# Mutating a minibinder against MqsA

The target is MqsA, an HTH-type transcriptional regulator and antitoxin from Pseudomonadota.

Target sequence: MKHFCLQCDDGTELVHERRDLSIHADEYVDNVAQVSGWHCPVCGECEFDAGEGARYTQALAALRAKANEQRAAAIRATCKNLGLRQAEAGRLLGGGA

Starting binder sequence: MKNKSKEAVNIGIAAKNAAKDGDIELAKELLKEIEQVDFDDEELRRKAIRYYNRALKIIEKLQ

A model of the two together, with the target as the first chain:
């Protein structure tokens, strides 16, 4: 049975193959390796084989969780640095490093 | 931001996948996230919206 690209919607046929798909969260980029499915050679759309969709979603969730933790850590570091700068100002000047 | 637009496309794919797997709650949560994206790329916006609509269709069939 033939598979047509729903994104192109012009009769472009999907090709069944394994292809790396990129995922993005904030500034982080990762790949979901060798996704088995019906891929569009024109626009990159994919109709996932059984289990591959769950693998993609799980990988995206993991990347987004990592990005959220990195953002939270950055916020904590900024707050700590602000407190550190206040302590540094309280010493009024460094005579000793 | 282009990273937010690309992320929205990825979330759209994940929403479609979750809907196809019957995880309606996850699919709905992911669709809500797409609704809140401030897109800065029209091509990526169209891609995300197509995935959004496809996920909605699947959800409607399962209800």
């Amino acid at each position: 049975m033939k598979h047509f690209c729903l994104q192109c919607d012009d009769g472009t046929e999907l090709v069944h193959e394994r292809r790396d798909l990129s995922i993005h969260a904030d500034e982080y980029v990762d790949n979901v390796a060798q996704v088995s499915g019906w891929h569009c050679p024109v626009c990159g759309e994919c109709e996932f084989d059984a289990g591959e969709g769950a693998r993609y979603t799980q990988a995206l969730a993991a990347l987004r969780a990592k990005a959220n933790e990195q953002r939270a850590a950055a916020i904590r570091a900024t707050c700590k640095n602000l407190g550190l700068r206040q302590a540094e100002a309280g010493r009024l000047l460094g005579g000793g490093a | 931001m282009k990273n937010k637009s690309k992320e929205a496309v990825n979330i759209g794919i994940a929403a479609k996948n979750a809907a196809k797997d019957g995880d309606i709650e996850l699919a709905k949560e992911l669709l809500k996230e797409i609704e809140q994206v401030d897109f800065d790329d029209e091509e990526l916006r169209r891609k995300a919206i197509r995935y959004y609509n496809r996920a909605l269709k699947i959800i409607e069939k399962l209800q």

Every structure and every change in binding described here comes from prediction, and none was measured.

1. Is predicted binding worse or better with N10R and K20E? Far worse than for the starting binder, which remains the working design. In the binder's first helix, Asn10 hydrogen-bonds to the target's Tyr56 and the backbone of Ser22 and His24, while Lys20 forms a salt bridge with target Glu47. The candidate cannot be placed reliably on the target. Arginine may be too long for that niche, and glutamate could repel Glu47, but the two effects cannot be separated.

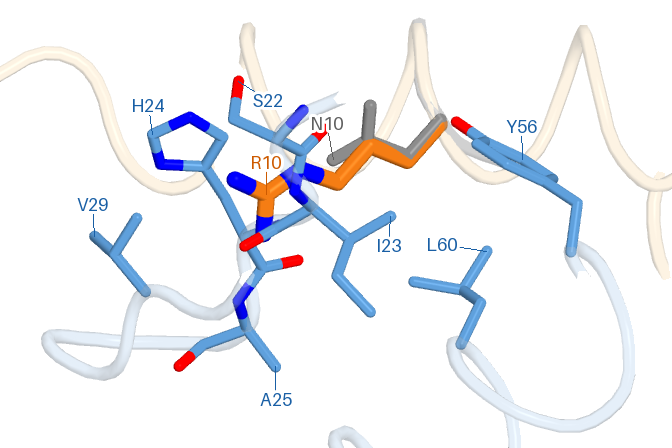
N10R overlaid on the earlier pose, with the old side chain gray, the new one orange, and target residues including Ser22, His24 and Tyr56 blue. Here and below, any dashes link polar atoms that lie close in one sampled model; the description keeps to bonds found in a majority of the models.

2. Do N10S, I11Q and I13V improve predicted binding, or are they a liability? Together they are a liability. The binder's Ser10 keeps the bond to target His24 but loses those to Ser22 and Tyr56. Gln11 gives up isoleucine's packing against target Arg64, whereas Val13 still meets target Phe48 and Tyr56. The salt bridge from binder Glu7 to Arg64 also disappears, so the cost may be spread along the first helix.

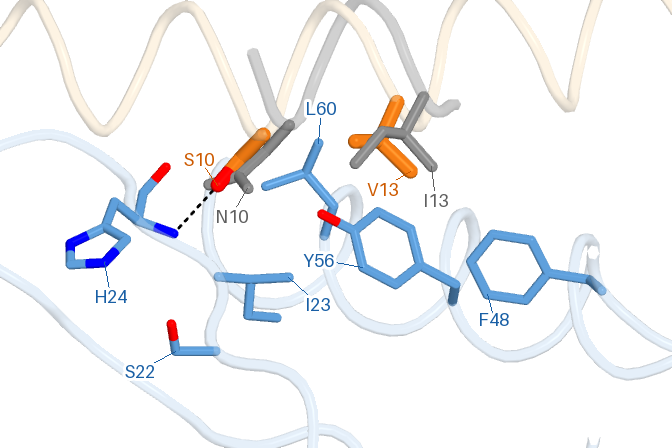
N10S and I13V beside target Ser22, His24, Phe48 and Tyr56.

3. Is the candidate with N3K, N17W and Y51N worth pursuing? No, it is predicted to bind far worse. Lys3, in the binder's opening loop, trades a bond to the target's Asp26 backbone for contact with Glu27. Trp17 lies against target Phe48 and Gly53 but lacks asparagine's bond to the Gly53 backbone. In the third helix, Asn51 bonds to target Gln7 but loses tyrosine's hold on Glu45. Any of these could contribute.

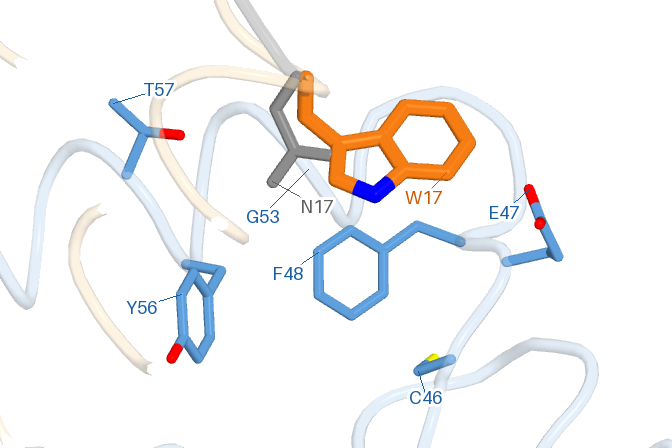
N17W with target Glu47, Phe48 and Gly53.

4. Which word fits predicted binding with N17H, stronger or weaker? Weaker. This first-helix position still rests against target Phe48 and Gly53, but its hydrogen bond moves from the backbone of Gly53 to that of Phe48. Elsewhere the binder gains some contacts and loses the bond from its Lys47 backbone to target Gln7. A rigid ring may fit less comfortably here, though the contacts do not clearly explain the decline.

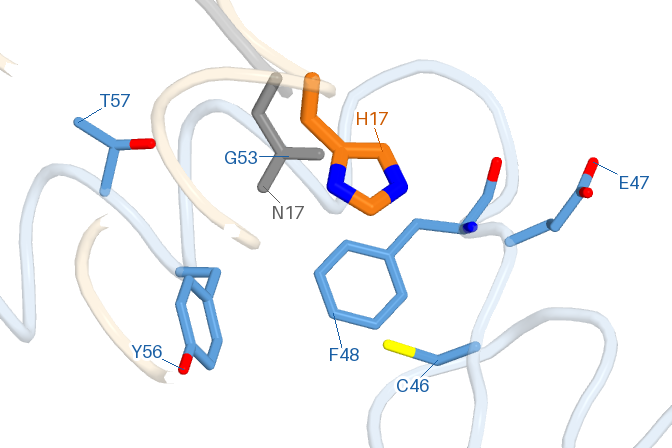
N17H near target Phe48, Gly53 and Thr57.

5. If A14L, N17H and R54K are made, does binding suffer? Yes, the prediction is that it suffers badly. In the working design, the small Ala14 sits against target Thr57, and Arg54 in the third helix pairs with target Glu45 and Glu47. No dependable model of the new complex emerges. Leucine could crowd Thr57, and lysine keeps the charge without arginine's broad bonding group. N17H is unfavorable alone, but the share of the other mutations is unknown.

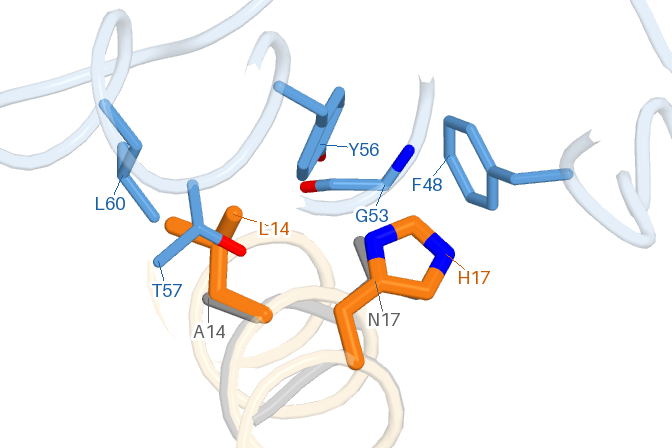
N17H and A14L overlaid on the earlier pose, near target Phe48, Gly53 and Thr57.

6. The N17E candidate and the working design bind about equally: true or false? True, as modelled, and the mutation is set aside. Like histidine, the binder's Glu17 touches target Phe48 and Gly53 and bonds to the Phe48 backbone, so that shift alone is unlikely to explain histidine's result. A flexible side chain may be easier to accommodate, even with the like charge of target Glu47 nearby.

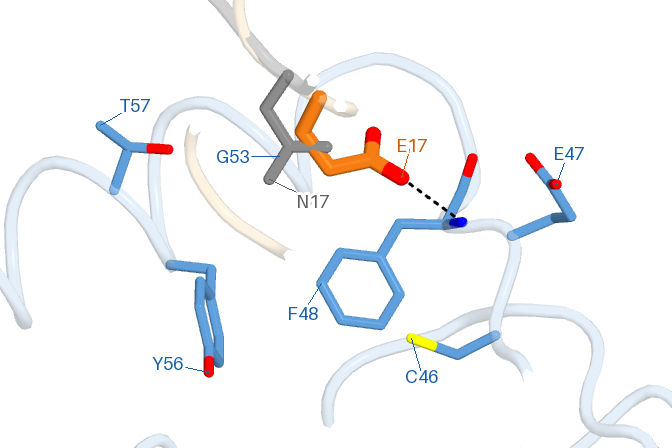
N17E beside target Glu47, Phe48 and Gly53.

7. Is computed binding worse or better with A14H? Far worse. Histidine keeps alanine's contact with target Thr57 and also reaches Leu60, but its neighbors in the first helix lose ground. Binder Lys16 no longer bonds to the target's Cys46 backbone, Asn17 leaves target Phe48, and Glu7 stops packing against target His24. The likely reading is that a small residue at position 14 lets the whole helix settle against the target.

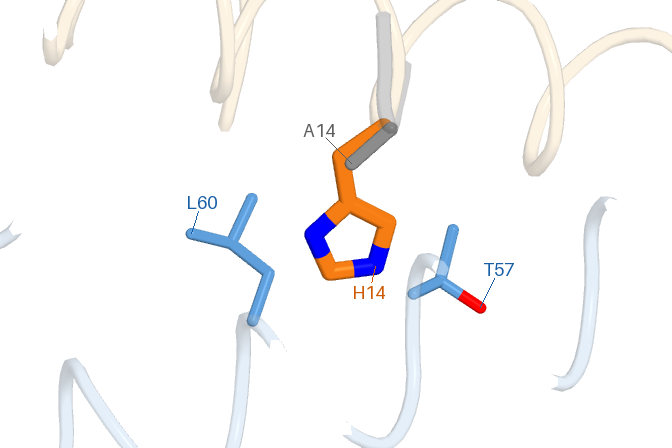
A14H with target Thr57 and Leu60.

8. Do K6V, E7R and R50Y improve binding, or are they a liability? They are a large predicted liability, leaving no trustworthy bound arrangement. In the working design, Lys6 leans on target His24, Arg50 leans on target Gln7, and Glu7 forms a salt bridge with target Arg64. Arginine at position 7 would face another positive charge, a plausible cause that this combination cannot confirm.

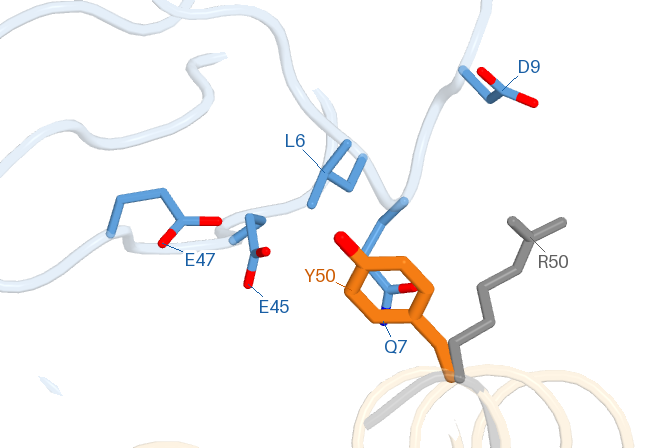
R50Y overlaid on the earlier pose, near target Leu6, Gln7 and Asp9.

9. Is the candidate with N3G and K47E worth pursuing? No, its modelled binding is worse. Glycine removes the binder loop's bond to the target's Asp26 backbone. In the third helix, position 47 loses its backbone bond to target Gln7, and Tyr51 loses its bond to target Glu45. A looser loop or added negative charge near an acidic surface could be responsible.

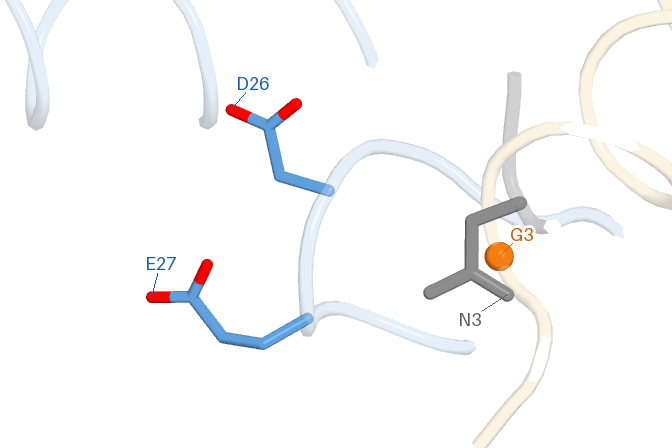
N3G next to target Asp26 and Glu27.

10. Is stronger or weaker the word for predicted binding with K6A? Neither; it is about equal, and the working design stays as it is. Near the start of the binder's first helix, alanine rests against target His24 just as lysine does. This suggests that lysine's length and charge add little here.

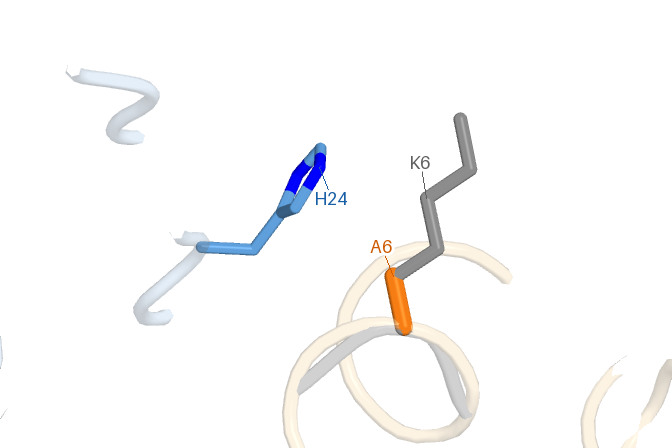
K6A beside target His24.

11. If K6A and K16R are made together, does binding suffer? No, it is predicted to improve, and both mutations enter the working design. The binder's Arg16, in the first helix, preserves lysine's bond to the target's Cys46 backbone and adds a salt bridge with Glu45. Ala6 still touches target His24. Because K6A alone is neutral, the gain points to K16R, whose broad guanidinium group is well suited to engaging a backbone carbonyl and a carboxylate at once.

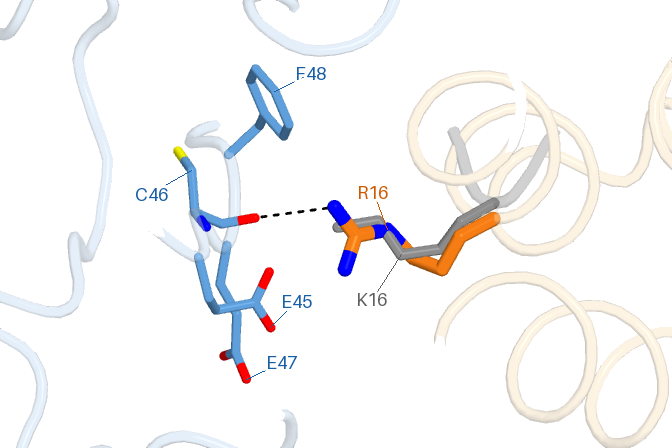
K16R with target Glu45, Cys46, Glu47 and Phe48.

12. The candidate with A6Y and R54H binds about as well as the working design: true or false? False; it is expected to bind worse. Binder Tyr6 finds no partner beyond target His24. Arg54 packs against target Leu6, bonds to Gln7 and pairs with Glu45, whereas His54 only grazes Leu6. The shorter, mostly neutral histidine is the likelier cause, although it is not tested alone.

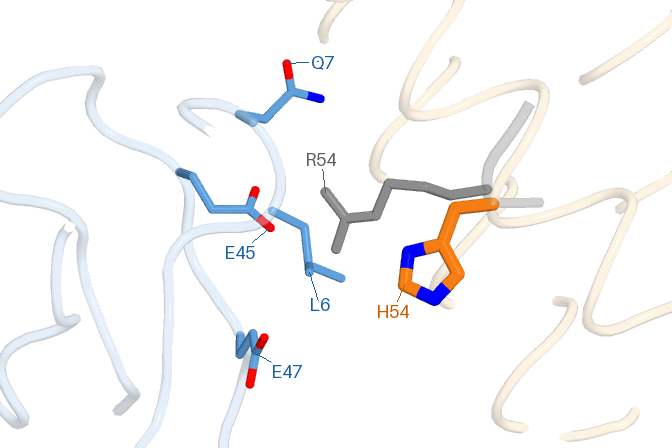
R54H near target Leu6, Gln7 and Glu45.

13. Is predicted binding worse or better with L30Y? Better, and the mutation is carried forward. Leu30, in the binder's second helix, makes only glancing contact with target Arg64. Tyrosine instead packs against Thr57 on the target's helix. Its longer aromatic side chain appears to span a gap that leucine leaves open, drawing the second helix further into the interface.

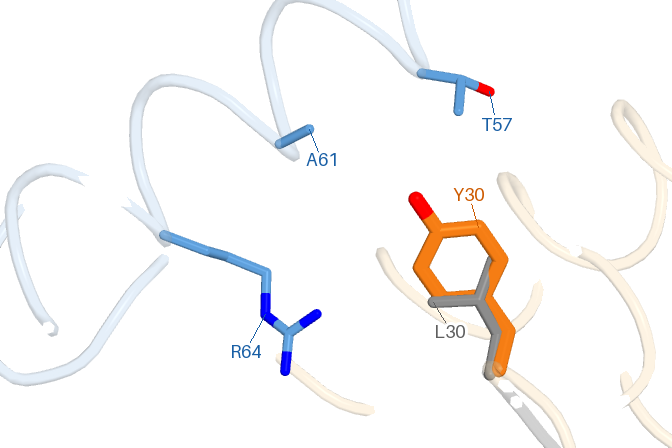
L30Y with target Thr57, Ala61 and Arg64.

14. Do A6V, K20A and R50D improve binding, or are they a liability? They are a severe liability in the prediction. Binder Val6 still meets target His24, and position 20 has no stable partner before or after. Asp50 bonds to target Gln7 but loses arginine's packing and backbone bond there. Farther away, binder Arg16 releases target Glu45 and Cys46, and Glu7 loses its salt bridge to target Arg64. Stripping positive charge from a binder that faces acidic residues may unsettle the whole interface.

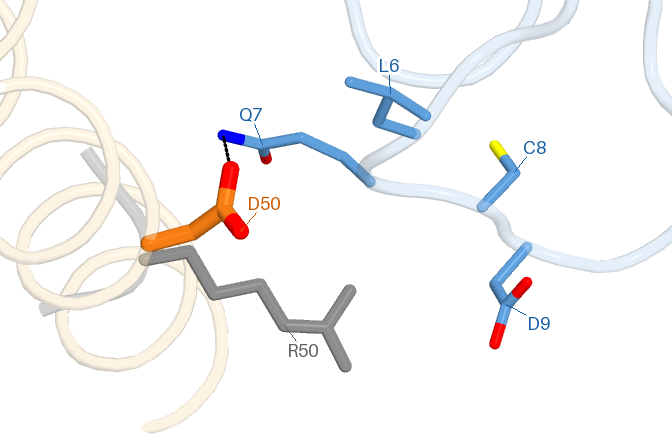
R50D beside target Leu6, Gln7, Cys8 and Asp9.

15. Is the candidate with I13M, N17E and A18L worth pursuing? Yes, it is predicted to bind better, and all three first-helix mutations join the working design. Met13 keeps isoleucine's packing against target Phe48 and Tyr56 and extends to Glu45. Glu17 loses the bond to the target's Gly53 backbone but now touches Thr57, as does Leu18, where alanine had no lasting contact. Broader packing probably explains the gain. N17E alone was neutral in the starting binder, but no single mutation can be credited here.

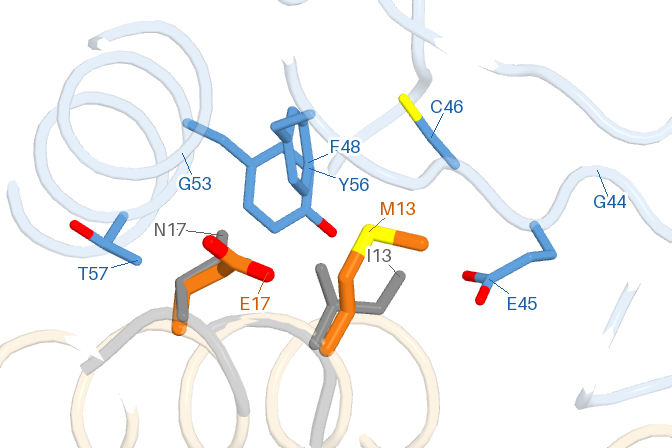
N17E and I13M among target Glu45, Phe48, Gly53, Tyr56 and Thr57.

16. Which describes modelled binding with E7D and E17D, stronger or weaker? Much weaker. Both mutations keep the charge and shorten the side chain by one carbon. Binder Asp7 loses the salt bridge to target Arg64 and the packing against Ala25, yet stays near the like charge of Asp26. Binder Asp17 no longer reaches target Thr57. Length therefore seems to matter at one or both positions.

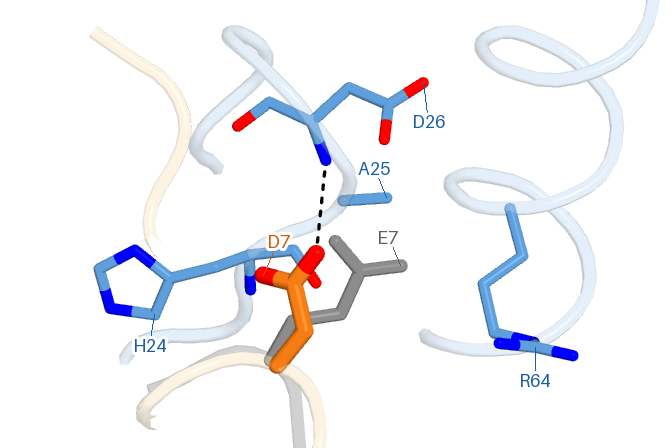
E7D with target His24, Ala25, Asp26 and Arg64.

17. If I11T is made, does binding suffer? No, it is predicted to hold steady, and the working design keeps Ile11. That first-helix residue lies against target Arg64, while the smaller threonine only brushes Arg64 and Leu60. Binder Glu7 also loses its salt bridge to Arg64, and Met13 its contact with target Glu45. The contacts do not explain why these losses are tolerated, which cautions against blaming earlier declines on that salt bridge alone.

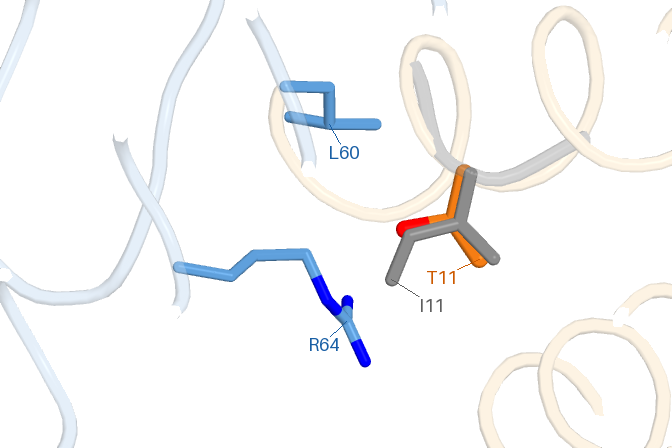
I11T near target Leu60 and Arg64.

The best design overall is candidate 15, which carries K6A, I13M, K16R, N17E, A18L and L30Y. It is predicted to bind far better than the starting binder, and its interface is modelled with confidence.

Final binder sequence: MKNKSAEAVNIGMAARELAKDGDIELAKEYLKEIEQVDFDDEELRRKAIRYYNRALKIIEKLQ

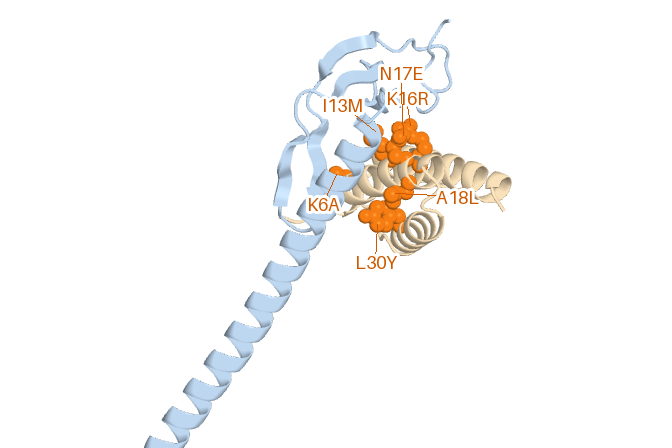
The final complex, with the target pale blue, the binder pale orange and the side chains that differ from the start as orange spheres.

What does MqsA want from a binder? The predictions favor a first helix that lies close against the target's strands and helix. On the binder, that means Asn10 to bond with the Ser22 and His24 backbone, full-length Glu7 reaching toward Ala25 and Arg64, and a small residue at position 14. Around these, they favor wider packing, with Met13 against target Phe48 and Tyr56, and Glu17, Leu18 and Tyr30 around target Thr57. Of those four, only Tyr30 shows a benefit on its own.

Facing the target's Gln7 and acidic Glu45, the predictions favor arginine at binder positions 16, 50 and 54, together with Tyr51, and the evidence is cleanest for Arg16. Position 6 tolerates alanine and position 11 threonine. The predictions argue against histidine at positions 14 and 17 and, less certainly because the mutations come in groups, against replacing Asn10, shortening the interface glutamates, or reversing charges along the binding face.